# Tuning a minibinder against an NlpC/P60 family protein

Target, an NlpC/P60 family protein: MKFYFMAGCLLFTTACSNIQEQNDTNDSATKTTLAAPLYDSIHDGLIQTNSVTPQQIVDYAETLIGIPYKYASANPQQGFDCSGFITYVFNHFNIEVPRSSVEFTNAYPEVPVDSAKEGDLILFTGTDSTEKAVGHMGIIVSNSNGSIVFIHSTSGKANGVTITPLNDYYKSRFVKIVSIFK

Starting binder: MSDLDEKFEDKMKDPKFIKELRKERRKALKKYLEKYKDSDDTDAFSEEASKAYREIMKKLMKKYDQ

Computed backbone of the complex, before any changes:
Amino acid sequence: MKFYFMAGCLLFTTACSNIQEQNDTNDSATKTTLAAPLYDSIHDGLIQTNSVTPQQIVDYAETLIGIPYKYASANPQQGFDCSGFITYVFNHFNIEVPRSSVEFTNAYPEVPVDSAKEGDLILFTGTDSTEKAVGHMGIIVSNSNGSIVFIHSTSGKANGVTITPLNDYYKSRFVKIVSIFK
Amino acid sequence: MSDLDEKFEDKMKDPKFIKELRKERRKALKKYLEKYKDSDDTDAFSEEASKAYREIMKKLMKKYDQ
Repeated sequence: MKFYFMAGCLLFTTACSNIQEQNDTNDSATKTTLAAPLYDSIHDGLIQTNSVTPQQIVDYAETLIGIPYKYASANPQQGFDCSGFITYVFNHFNIEVPRSSVEFTNAYPEVPVDSAKEGDLILFTGTDSTEKAVGHMGIIVSNSNGSIVFIHSTSGKANGVTITPLNDYYKSRFVKIVSIFK
Repeated sequence: MSDLDEKFEDKMKDPKFIKELRKERRKALKKYLEKYKDSDDTDAFSEEASKAYREIMKKLMKKYDQ
């Protein structure tokens, strides 16, 4: 049933989908009709998603390493933008999540860095240093006493899905960590 | 759709395959985190870990085809 389209007609010089998503990302919000009716009519469907573990999320996400970056895309045949990768992974398990990275900002409970676990979502500002809003994101793969590794789709040197240690560059862009799994 | 795509999707539904894939990938991840623990070259980490992940997938796909 899921249908995805490329809406990115905008000129884009930097890597993060969130800068462009302020202009385009409401498209994924208009596509949430699939989630809303299911939400009311299938409580047991959410019970099925409750059986999905954070480990299953990350194991599946890691199979997507190497899929290229593509602005405004959640289509694995074309590539992923940062939030399109997240959306694709969670939708594979019938877990509905926002399409744009900025929409994750207040969608789920925040967790402290020291408490963050595999499967939690790490949120960053975009590459525009004048913009404080969330503009990039990833899924935490491991957290060993604050040594976080995350998987994300980036237009940087990897130009696609890769695993990245939380280094000083991403620490300088850090916004918060949120947890879908309670 | 190709036969390879179907074989991949079947393996991803196999709990035994997934458990072994995860075990081998976590071992590789731990190895490269230790190798780069005092390094700021995160691109090298990402390249080596990604290469190891691809090699693990190739190995296990071959193993589970037999």

All structures and effects described here are computed predictions rather than measurements, and real binding may differ.

## Helix 3 and the strand around target I163

Round 1. In the binder's helix 3, F45 rests against target I163 and P165, and A49 against I163. What do the mutations F45N and A49T do together?

Result: The pair is predicted to diminish binding, so the starting design remains the parent sequence, the best so far on which each round builds. N45 keeps only P165, and T49 hardly reaches I163. Lost hydrophobic cover over I163 is a likely cause, though neither mutation is tested alone.

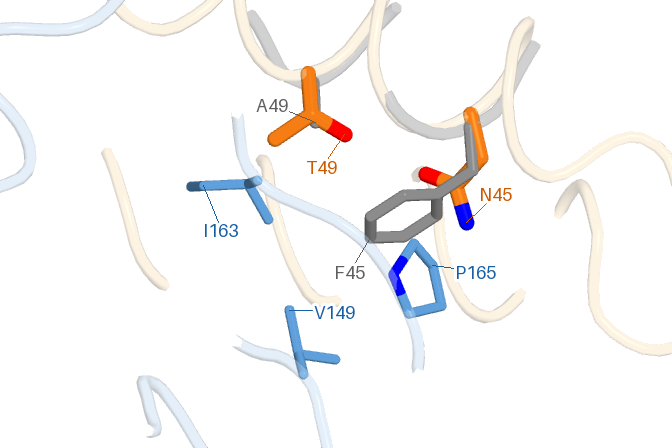
F45N and A49T beside target V149, I163 and P165, with old side chains in gray, new ones in orange and target residues in blue. Dashes in these pictures mark polar contacts in a single prediction; the discussion ignores those that don't recur across predictions.

Round 2. Binder S46 hydrogen-bonds to the backbone of target I163. How does S46I fare?

Result: Predicted binding diminishes. I46 lies against target T162 and T164, but it has no hydroxyl, and the added packing apparently fails to repay the lost hydrogen bond.

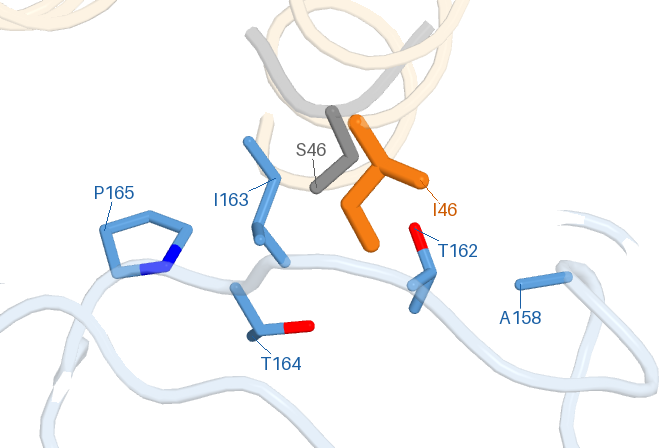
S46I with target T162, I163, T164 and P165.

Round 3. One turn along, binder S50 only grazes target I65, T162 and I163. What happens with S50D?

Result: Binding is predicted to stay about the same, and the parent sequence stands. D50 meets I65 and T162 and hydrogen-bonds to T162 and the I163 backbone. These contacts don't explain the lack of a gain.

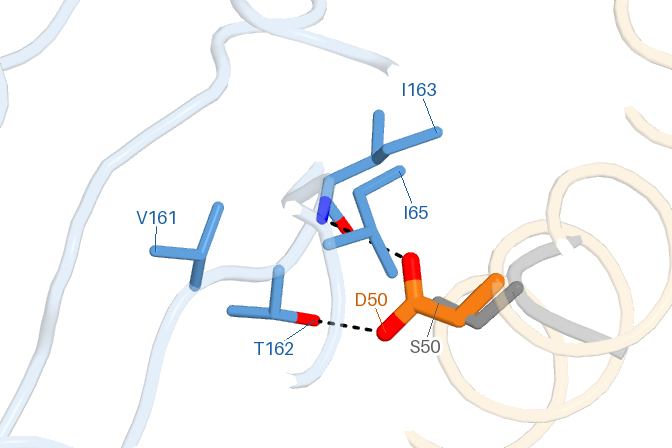
S50D among target I65, V161, T162 and I163.

## Across the three helices

Round 4. Neither binder D5, in helix 1, nor K58, in helix 3, has a lasting contact with the target. Do D5T and K58E matter?

Result: The mutations leave predicted binding essentially unchanged and are dropped. Neither new side chain engages the target, which probably explains why even a charge reversal passes unnoticed.

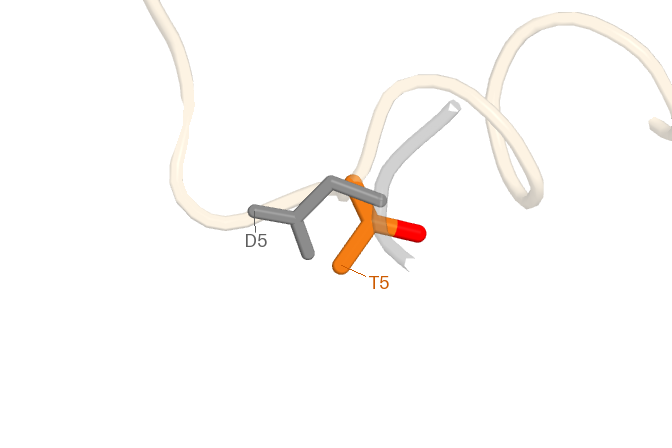
D5T, with no target residue near enough to draw.

Round 5. Binder R25, in helix 2, leans on target E62, while S46 bonds to the target's I163 backbone. What comes of R25K with S46W?

Result: This combination is predicted to diminish binding greatly. The binder can no longer be placed reliably, so there are no new contacts to read. Tryptophan may be too bulky for the serine's place against the strand, but R25K could also contribute.

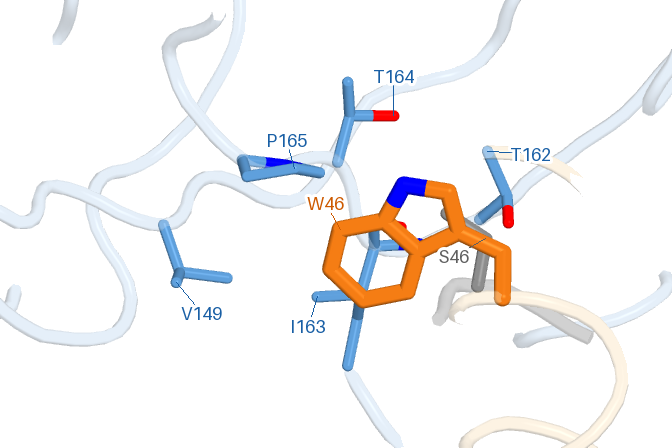
S46W with target V149, T162, I163, T164 and P165.

Round 6. Binder S2, at the start of helix 1, has no consistent partner on the target. What does S2L do?

Result: S2L is predicted to boost binding and joins the parent sequence. L2 settles against target L64 and I67, and binder L4 now reaches target P76. Leucine seems to extend the interface onto a hydrophobic patch that serine leaves unused.

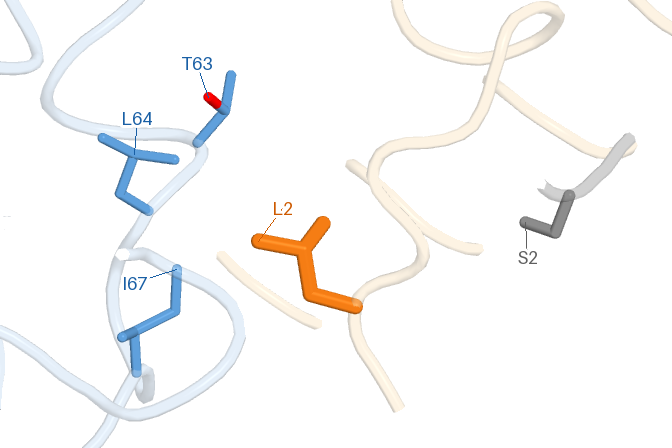
S2L near target T63, L64 and I67, with the old binder laid onto the new pose.

Round 7. Binder F8 sits against target Y60 and T63, while L29, in helix 2, skims target V141, S142 and I163. How do F8Y and L29I compare?

Result: Together they diminish predicted binding and are discarded. I29 finds target V149, but Y8 keeps only T63. Binder M12 trades target Y60 for D59, and binder L4 and R25 lose target P76 and T63, respectively. A looser seat for helix 1 may be responsible, though neither mutation can be singled out.

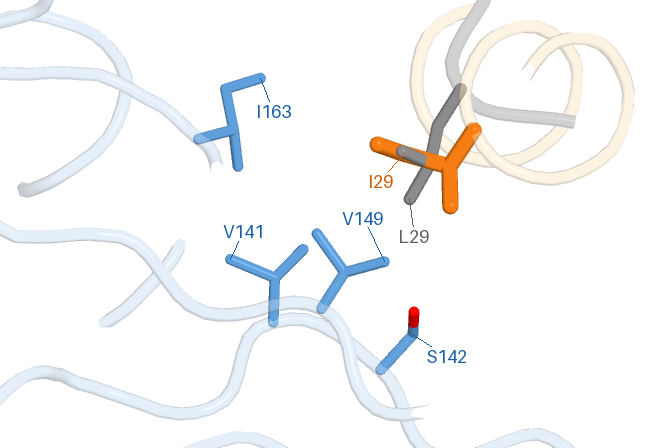
L29I with target V141, S142, V149 and I163.

Round 8. Binder D5 still has no stable contact, and S50 now hydrogen-bonds to target T162. What follows from D5I plus S50D?

Result: A boost in binding is predicted, and both mutations enter the parent sequence. I5 nestles against target L64 and P76, while D50 touches I65 and bonds to T162 and the I163 backbone. Helix 1 resettles: L2 meets target Q77 and E9 hydrogen-bonds to target Y60, while L4 and F8 lose packing. Since S50D alone is neutral in round 3, the hydrophobic I5 plausibly contributes, but it is never tested separately.

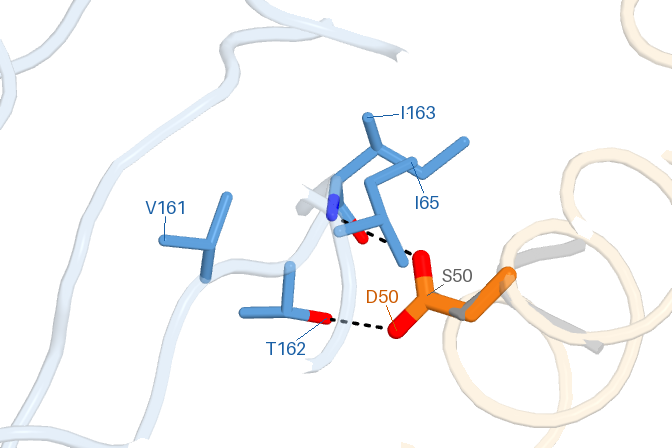
S50D beside target I65, V161, T162 and I163.

## The edges of the interface

Round 9. Binder T42, early in helix 3, touches target P165 and N167 and hydrogen-bonds to the latter. Does T42S make a difference?

Result: Predicted binding holds steady, and T42 stays. Serine preserves these contacts, suggesting that threonine's methyl group adds little.

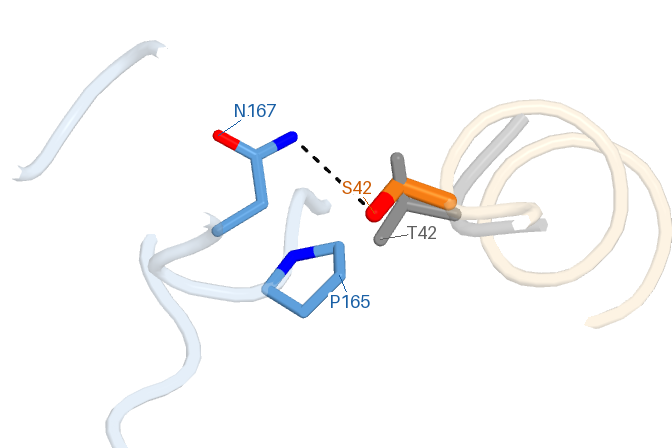
T42S with target P165 and N167.

Round 10. Farther along helix 3, R54 only brushes target I65. What about R54M?

Result: Little change in binding is predicted, so the mutation is not kept. M54 does lie against I65, a reasonable hydrophobic match, but perhaps too peripheral to count.

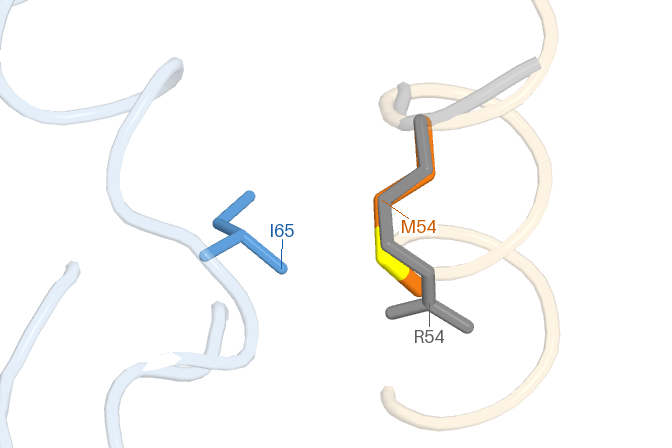
R54M next to target I65.

Round 11. Binder F8 now just grazes target T63, while M12 covers target D59, Y60 and T63. What is the effect of F8Y with M12E?

Result: Binding is expected to remain about level, and the parent sequence is unchanged. Y8 contacts Y60 and T63, while E12 turns to hydrogen-bond with target H92. Binder R25 gains a salt bridge to target E62 and a bond to the D59 backbone, as binder R22 loses its packing against D59. Gains and losses may simply cancel.

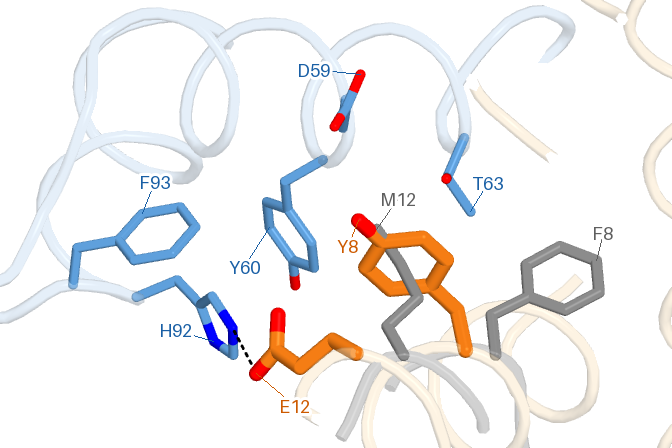
M12E and F8Y with target D59, Y60, T63 and H92.

## Around target T162 and E62

Round 12. Binder D50 touches target I65 and T162 and hydrogen-bonds to T162 and the I163 backbone. How does D50I perform?

Result: It is predicted to diminish binding. I50 fits against I65, T162 and I163, but its side chain cannot hydrogen-bond. That loss probably outweighs the polar contacts binder R25 gains with target D59 and E62.

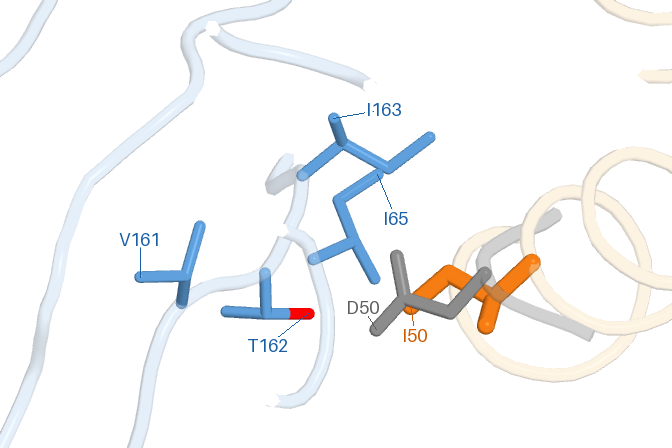
D50I among target I65, V161, T162 and I163.

Round 13. Binder R25 lies alongside target E62. What does R25H bring?

Result: Modelled binding diminishes, and R25 is retained. H25 still touches E62 and even hydrogen-bonds to it, but binder I5, E9 and A49 lose their packing with target L64, H92 and I163, respectively. A long, positive arginine may suit this acidic area better than a shorter, mostly neutral ring.

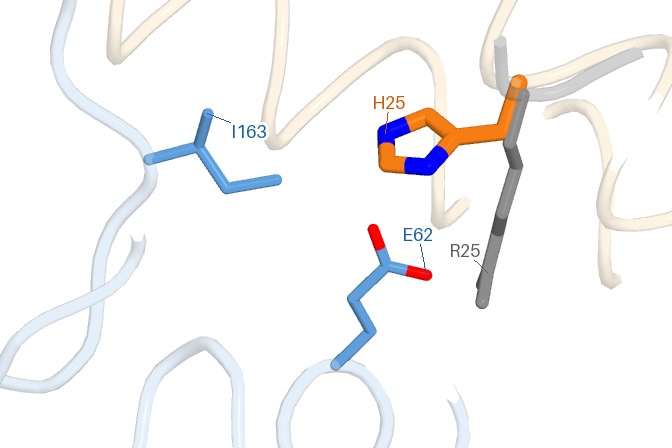
R25H near target E62 and I163, with the old binder laid onto the new pose.

Round 14. Binder E9 hydrogen-bonds to target Y60 and touches Y60 and H92, while R25 contacts target E62. What happens with E9Y and R25F?

Result: Diminished binding is predicted for the pair. Y9 only skims target T63 and L64, and F25 meets E62 and I163. The binder shifts, and its M1, L2 and I5 come away from target I67, Q77 and L64. Losing the Y60 bond, the positive charge near E62, or both could be the cause.

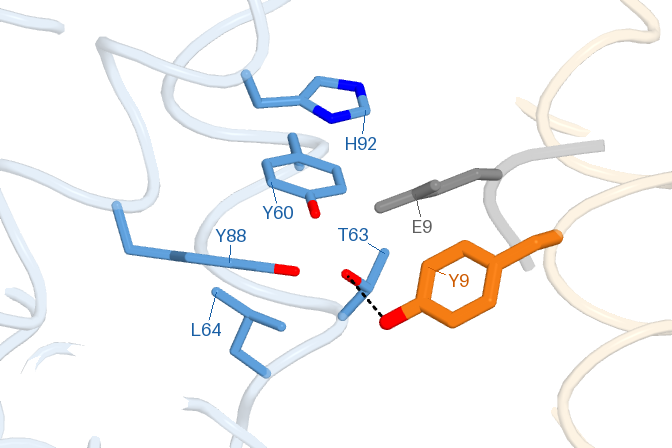
E9Y with target Y60, T63, L64, Y88 and H92.

Round 15. Binder D50 bonds to target T162 and the I163 backbone, next to I65. How does the flexible side chain of D50M do there?

Result: The mutation diminishes predicted binding, so D50 stays. M50 keeps the packing with I65 and T162 but gives up the hydrogen bonds, and binder R25 again gains polar contacts. As with isoleucine, the site appears to prefer a hydrogen-bonding side chain.

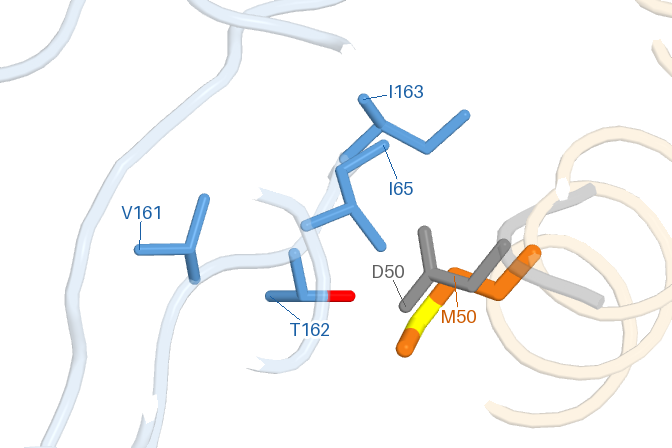
D50M beside target I65, V161, T162 and I163.

## The N-terminus and the ends of helix 3

Round 16. Binder M1 rests on target I67, and F8 lightly touches target T63. What do M1L and F8Y change?

Result: Predicted binding is much the same, and neither is carried forward. L1 keeps I67 and adds target Q77, while Y8 remains at the fringe of T63. Both swaps are conservative, which may be why they matter so little.

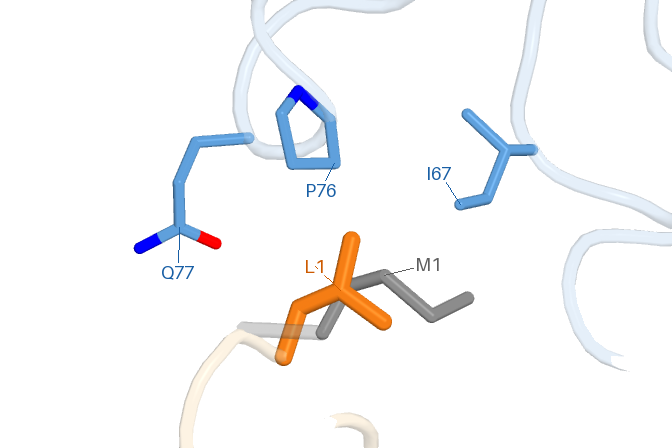
M1L with target I67, P76 and Q77.

Round 17. Binder T42 contacts target P165 and hydrogen-bonds to N167, while M57 sits against target T63. How do T42S and M57N fare together?

Result: No clear change in binding is predicted, and the parent sequence stands. S42 keeps P165 and the N167 bond, while N57 scarcely reaches target E62 and T63. Binder F8 closes onto T63 and R25 gains polar contacts with target D59 and E62, possibly making up the difference.

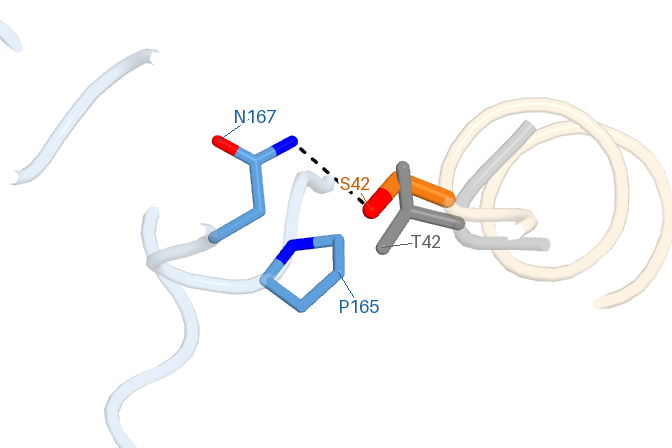
T42S beside target P165 and N167.

## The whole interface

The best design carries S2L, D5I and S50D. It has a confidently modelled interface and is predicted to bind far better than the starting binder.

Final binder: MLDLIEKFEDKMKDPKFIKELRKERRKALKKYLEKYKDSDDTDAFSEEADKAYREIMKKLMKKYDQ

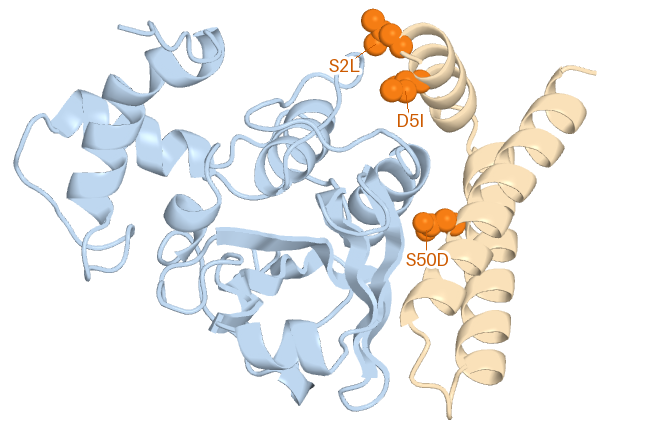
The final complex, with the target in pale blue, the binder in pale orange and the side chains changed by S2L, D5I and S50D as orange spheres.

In helix 1, the predictions favor hydrophobic side chains at positions 2 and 5, facing the target patch formed by L64, I67, P76 and Q77. In the final model, L2 meets Q77, I5 covers L64 and P76, and binder E9 hydrogen-bonds to target Y60.

In helix 2, they favor keeping arginine at position 25, beside target E62. Binder R22 and R26, never mutated here, make salt bridges across the same acidic area of target D59, E62 and E118.

In helix 3, they favor hydrophobic cover of target I163 and P165, as binder F45 and A49 supply, along with small polar side chains that bond to the strand: serine at 46 and aspartate at 50, where serine does about as well in the starting design. Binder positions 1, 42, 54, 57 and 58 appear tolerant of the swaps tried.

The predictions argue against hydrophobic or bulky residues at binder positions 46 and 50, rings in place of R25, and making 45 and 49 polar together. Along this target's strand, extra packing appears to be a poor trade for a hydrogen bond.